Side-chain replacements in a nanobody directed at an archaeal HTH domain

The surface covered by the binder comprised a loop, the helices on either side of it and neighbouring strands of the target, an HTH iclR-type domain-containing protein from a Thermoprotei archaeon. The binder was a 117-residue nanobody, numbered here sequentially along its chain. All structures and outcomes came from computation, and none was measured in an assay.

Target sequence: MRHEVTYFEKIFGNRVSVKVLQLLVEKKGRFFSVREIARRLKVSESSVARVLNTLTMQGIVECVAVSSAKARKVYRLRDGPLAKKLRELHEALQTHFERLESSGDL

Starting design: EVQLVESGGGLVQPGGSLRLSCAASGGISSTDQMGWFRQAPGKEREFVAAILPEEDIRAYADSVKGRFTISADNSKNTAYLQMNSLKPEDTAVYYCAKKDEDGNDDWGQGTLVTVSS

In the starting model, target Phe31 lay against binder Gln33, Phe47, Ala50 and Leu52, with target Val64, Val66 and Val74 extending this nonpolar patch. Target Lys27, Arg30 and Arg40 formed salt bridges with acidic residues of the binder. Each variant was made from the best design so far, called the working design, and compared with it.

By the model's reckoning, the Q33R variant was a far weaker binder than the starting design. Binder Gln33 in CDR1 had rested against target Arg30 and Phe31 and hydrogen-bonded to the Phe31 backbone. With arginine, the complex could not be modelled reliably. A longer, positive side chain probably fitted poorly beside Arg30.

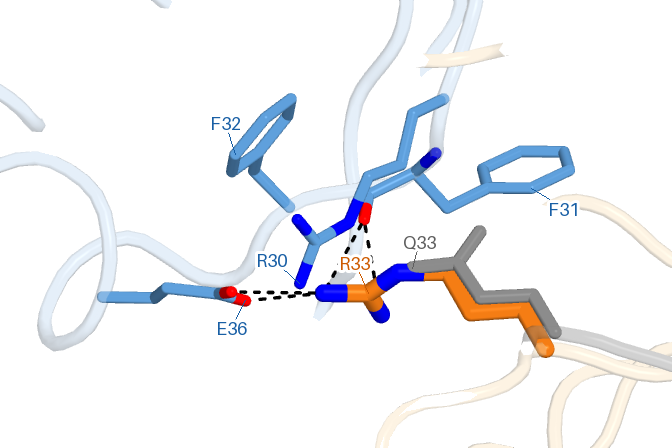
Q33R near target Arg30, Phe31, Phe32 and Glu36, with the old side chain in gray, the new one in orange and target residues in blue. Dashes in these pictures mark polar contacts in a single prediction; the description keeps to bonds found in a majority of the models.

Versus the working design, the K99R variant was probably about as good a binder. Like lysine, arginine at this CDR3 position lay along target Gly29 and Arg30 and made a backbone hydrogen bond to Arg30. Its positive charge sat close to target Arg76. The replacement was not kept.

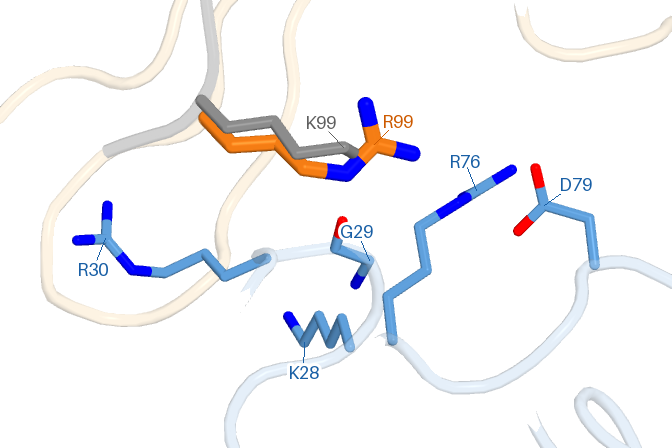
K99R with target Lys28, Gly29, Arg30, Arg76 and Asp79.

T31N and L52K together were predicted to reduce affinity sharply. Binder Thr31 had bonded to target Arg30 through its backbone, and binder Leu52 in CDR2 had covered target Phe31 and Val74. The variant had no dependable placement on the target. A charge on that nonpolar patch was a plausible cause, although the two effects were not separated.

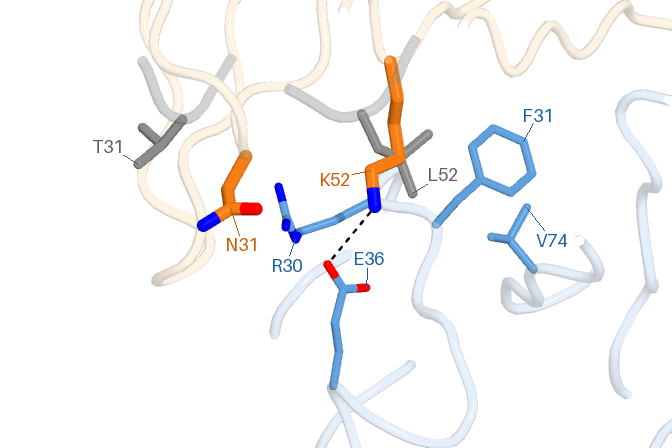
T31N and L52K with target Arg30, Phe31, Glu36 and Val74.

For A59Y combined with G103Q, the computed result was much worse. Binder Ala59 had only grazed target Val64, Ala65 and Val74, and binder Gly103 had been at the fringe of target Lys27, Lys28 and Arg30. The binding geometry became uncertain. Either small residue may have occupied a space too tight for its replacement.

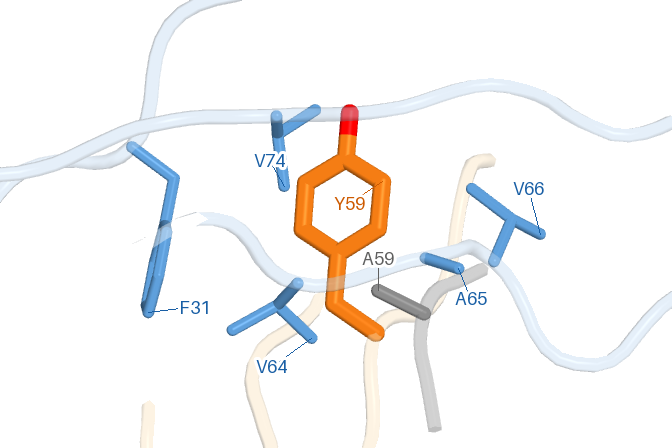
A59Y with target Phe31, Val64, Ala65, Val66 and Val74.

R58W and A59N in the binder greatly weakened predicted binding. Binder Arg58 had shared a main-chain hydrogen bond with target Ser67, next to the light contacts of Ala59. No trustworthy complex emerged. This was another enlargement of position 59, but the tryptophan could also have been responsible.

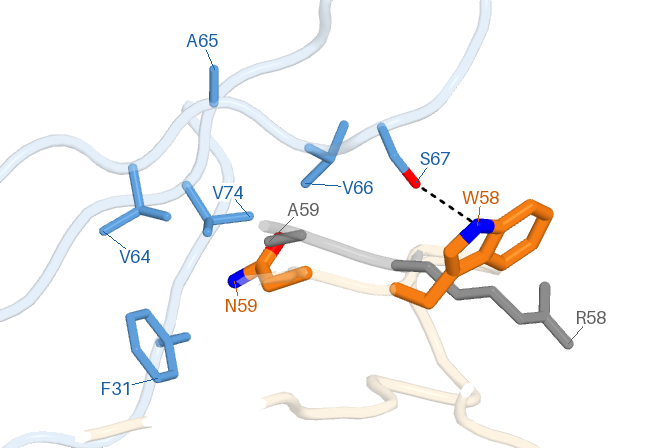
R58W and A59N with target Phe31, Val64, Ala65, Val66, Ser67 and Val74.

The model rated the L52S variant a weaker binder than the working design. Serine left the binder without a well-defined position on the target. Being small and polar, it presumably could not cover target Phe31 and Val74 as leucine had.

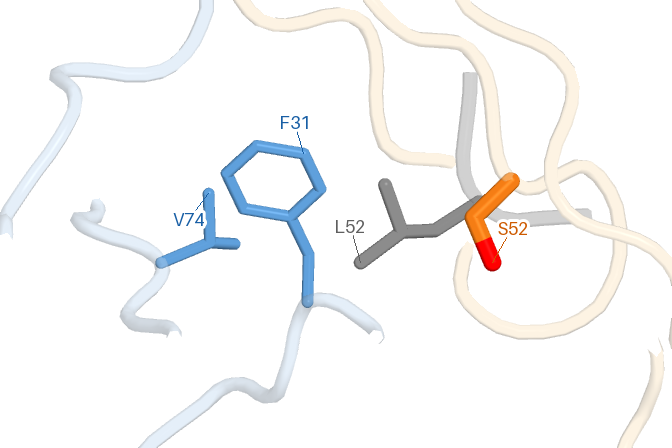
L52S with target Phe31 and Val74.

Against the working design, the E54W variant was probably the weaker binder. Binder Glu54 had formed a salt bridge with target Arg30, while lying near the like charge of target Glu36. The tryptophan variant could not be placed with confidence. Losing the ion pair, or adding a large ring among charged residues, may have outweighed any relief from repulsion.

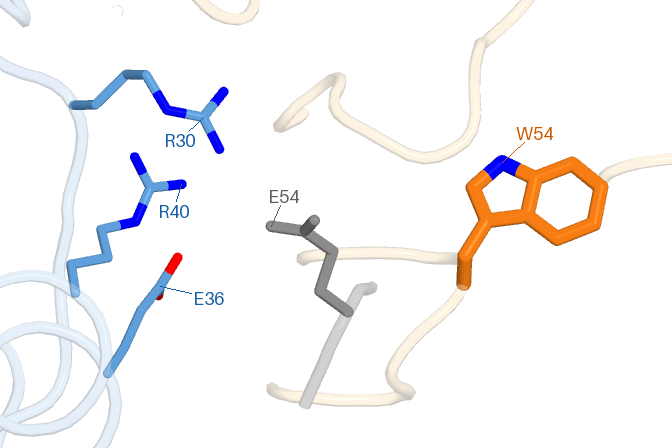
E54W, with the variant laid onto the earlier design's pose, near target Arg30, Glu36 and Arg40.

L52N was expected to lower affinity substantially. Asparagine is close to leucine in size, yet the modelled complex was again unreliable. This suggested that the contact with target Phe31 and Val74 depended on nonpolar character as well as volume.

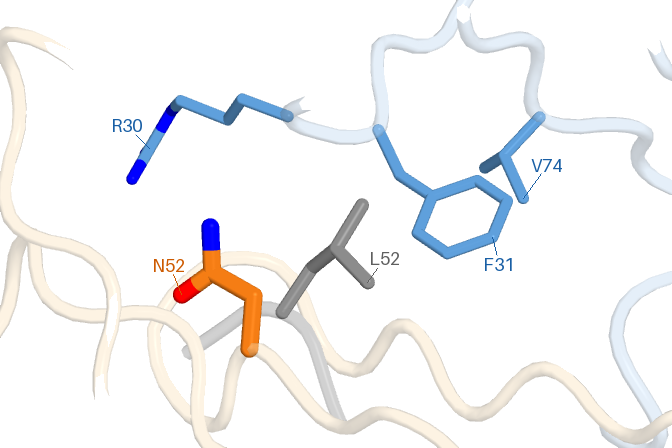
L52N with target Arg30, Phe31 and Val74.

The computed comparison favored D100R over the working design. Binder Asp100 had made a backbone hydrogen bond to target Arg30, whereas arginine only brushed that residue, and the salt bridge from binder Asp102 to target Lys27 disappeared. These contacts did not explain the gain. The variant became the working design.

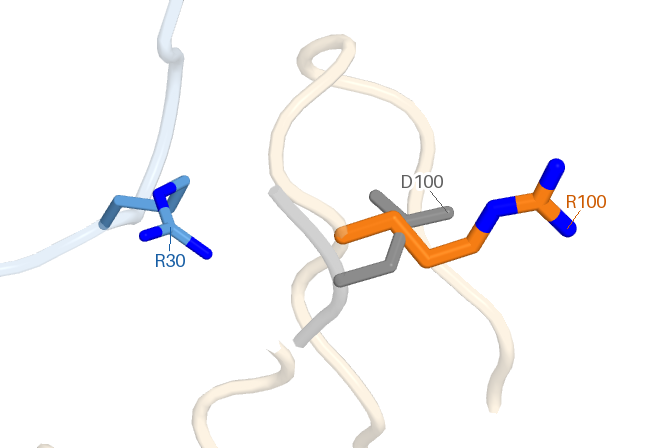
D100R with target Arg30.

L52F weakened binding in the prediction. Phenylalanine still lay against target Phe31 and Val74, but binder Glu54 lost its salt bridges to target Arg30 and Arg40 and moved away from target Glu36. The larger ring may have shifted CDR2, so nonpolar character alone appeared insufficient at this position.

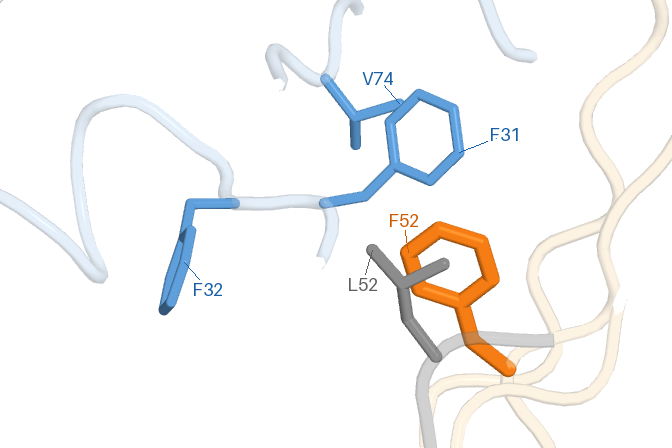
L52F with target Phe31, Phe32 and Val74.

As modelled, the D105A variant bound about as well as the working design. Binder Asp105 had been in marginal contact with target Lys28, and alanine made no consistent contact. Hydrogen bonds appeared from binder Lys99 to the target Gly29 backbone and from the binder Arg100 backbone to target Arg30, without a net benefit. Aspartate was retained.

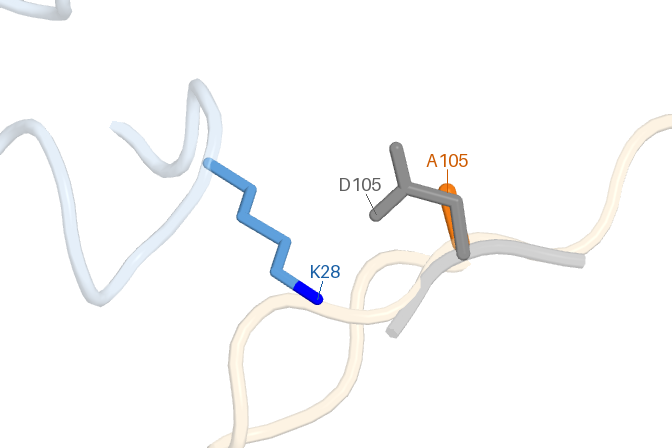
D105A with target Lys28.

Relative to the working design, the variant with A50I and N104K was probably the stronger binder. Binder Ile50 met target Phe31 as alanine had, perhaps filling the space more completely. Asn104 had by then no persistent contact with the target, and neither did lysine. The binder Arg100 backbone bonded to target Arg30, while binder Glu54 lost its salt bridges and binder Glu55 its bond to the target Ser33 backbone. Neither replacement could be credited alone, and both were carried forward.

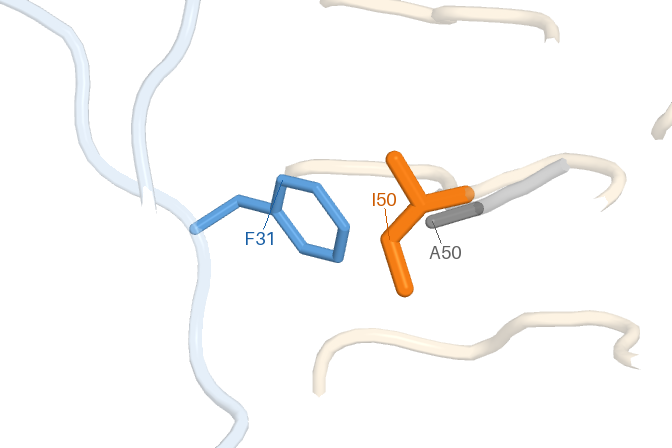
A50I with target Phe31.

I50P was predicted to cause a large loss of affinity. Isoleucine had sat against target Phe31, and with proline no convincing arrangement of the complex was found. Proline lacks a backbone hydrogen-bond donor and restricts the chain, so it may have distorted the base of CDR2.

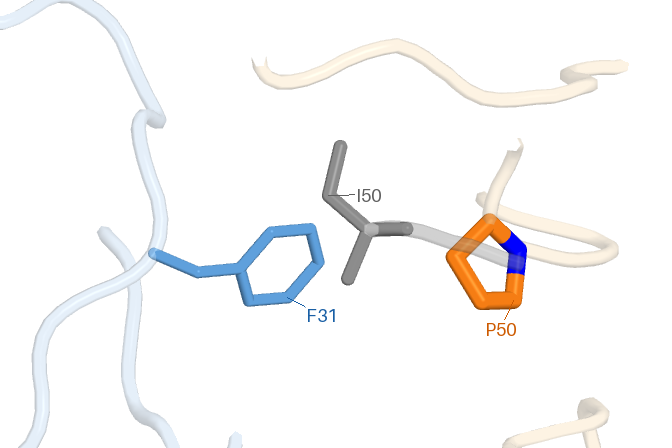
I50P with target Phe31.

For L52Y, the calculation gave a worse result than for the working design. Tyrosine hydrogen-bonded to target Glu36 in place of leucine's contacts with target Phe31 and Val74. Binder Glu55 gained a salt bridge to target Arg39 and lost its hydrogen bond to target Ser33. The new polar contacts apparently did not compensate for the lost nonpolar ones.

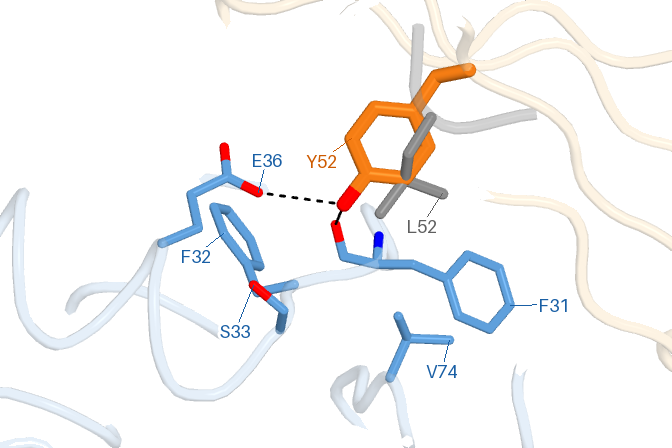
L52Y with target Phe31, Phe32, Ser33, Glu36 and Val74.

A59L in the binder severely weakened predicted binding. Leucine pressed against target Phe31, Val66 and Val74, a fuller contact than alanine had made. However, binder Gln33 came away from Phe31 and binder Ile57 from Val74. The extra bulk seemed to displace its neighbours, consistent with the earlier paired variants that enlarged position 59.

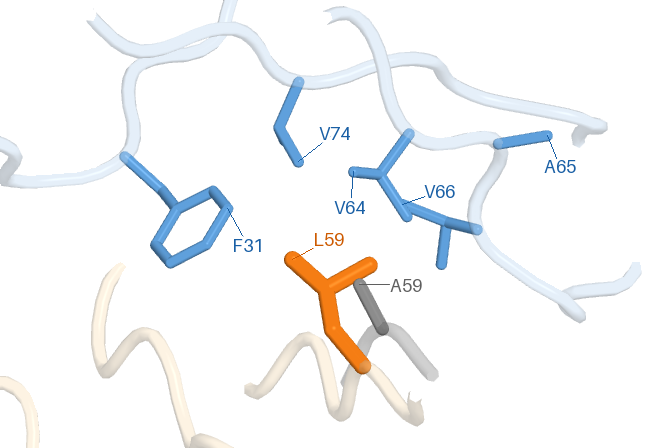
A59L with target Phe31, Val64, Ala65, Val66 and Val74.

According to the model, the K99M variant was a stronger binder than the working design. Methionine preserved the contacts with target Gly29 and Arg30, including the backbone bond to Arg30. It gave up lysine's hydrogen bond to the Gly29 backbone but removed a positive charge near target Arg76. Binder Phe37 now met Arg76, and binder Glu54 and Glu55 formed salt bridges with target Arg30 and Arg72, respectively, although binder Arg100 lost its backbone bond. Relief of repulsion was a likely reason, since arginine had kept the charge and brought no gain. K99M entered the working design.

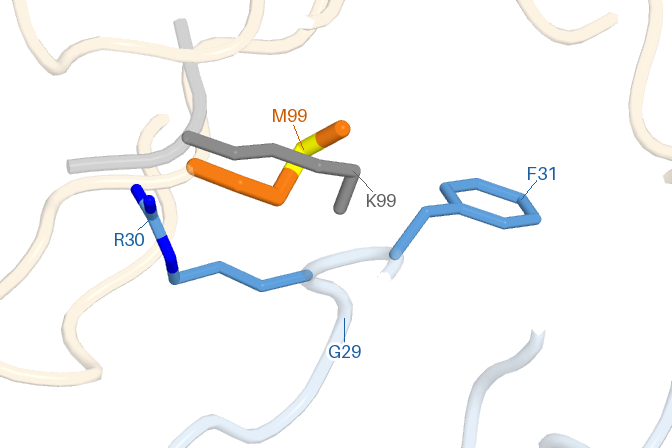
K99M with target Gly29, Arg30 and Phe31.

Versus the working design, the variant with E55L and R58M was probably a comparable binder. Binder Leu55 touched target Ala71, replacing glutamate's hydrogen bond to target Ser33 and salt bridge to target Arg72. Met58 lacked even the slight contact that arginine had with target Val66 and Ser67, and binder Ile57 moved from target Val74 to Ser68. Gains and losses may have balanced, and the pair was not adopted.

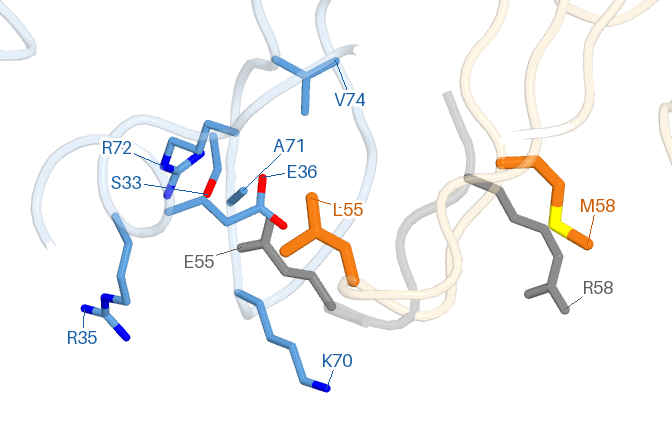
E55L and R58M with target Ser33, Arg35, Glu36, Lys70, Ala71, Arg72 and Val74.

I50Y was predicted to reduce affinity greatly. Tyrosine still contacted target Phe31, but binder Leu52 lost both Phe31 and Val74, and binder Glu54 lost its salt bridge to target Arg30. The ring was probably too large for a site that had accommodated alanine and isoleucine.

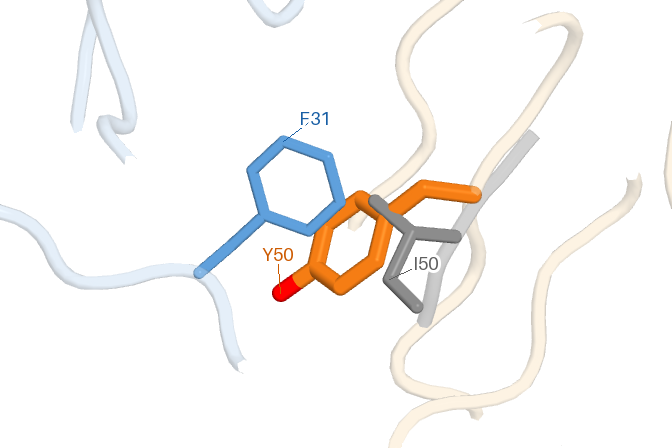
I50Y with target Phe31.

The best design overall carried A50I, K99M, D100R and N104K. It had a confidently modelled interface and was predicted to bind far better than the starting design.

Final design: EVQLVESGGGLVQPGGSLRLSCAASGGISSTDQMGWFRQAPGKEREFVAIILPEEDIRAYADSVKGRFTISADNSKNTAYLQMNSLKPEDTAVYYCAKMREDGKDDWGQGTLVTVSS

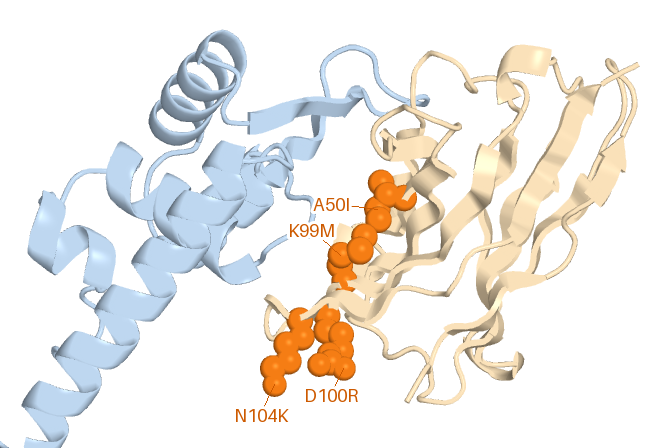
The final complex, with the target in pale blue, the binder in pale orange and side chains that differ from the start as orange spheres.

Overall, the predictions favored a closely fitted nonpolar surface over target Phe31 and the nearby valines, supplied by binder Phe47, Ile50, Leu52 and Ile57. Leucine outperformed every polar, charged or aromatic alternative tried at position 52. Position 50 accepted a medium aliphatic side chain, and position 59 was best left as alanine. Along target Gly29 and Arg30, the models preferred glutamine to arginine at binder position 33 and uncharged methionine at position 99, near target Arg76.

Around this core, the final model paired binder Glu54 with target Arg30, and binder Glu101, which was never varied, with target Lys27, Arg30 and Arg40. Positions 55, 58 and 105 appeared more tolerant, and the retained Arg100 and Lys104 had no clear contact role. The predictions argued against positive charge at positions 33 and 99, proline at 50, tryptophan at 54, and bulk at 50, 52 or 59 that displaced neighbouring contacts.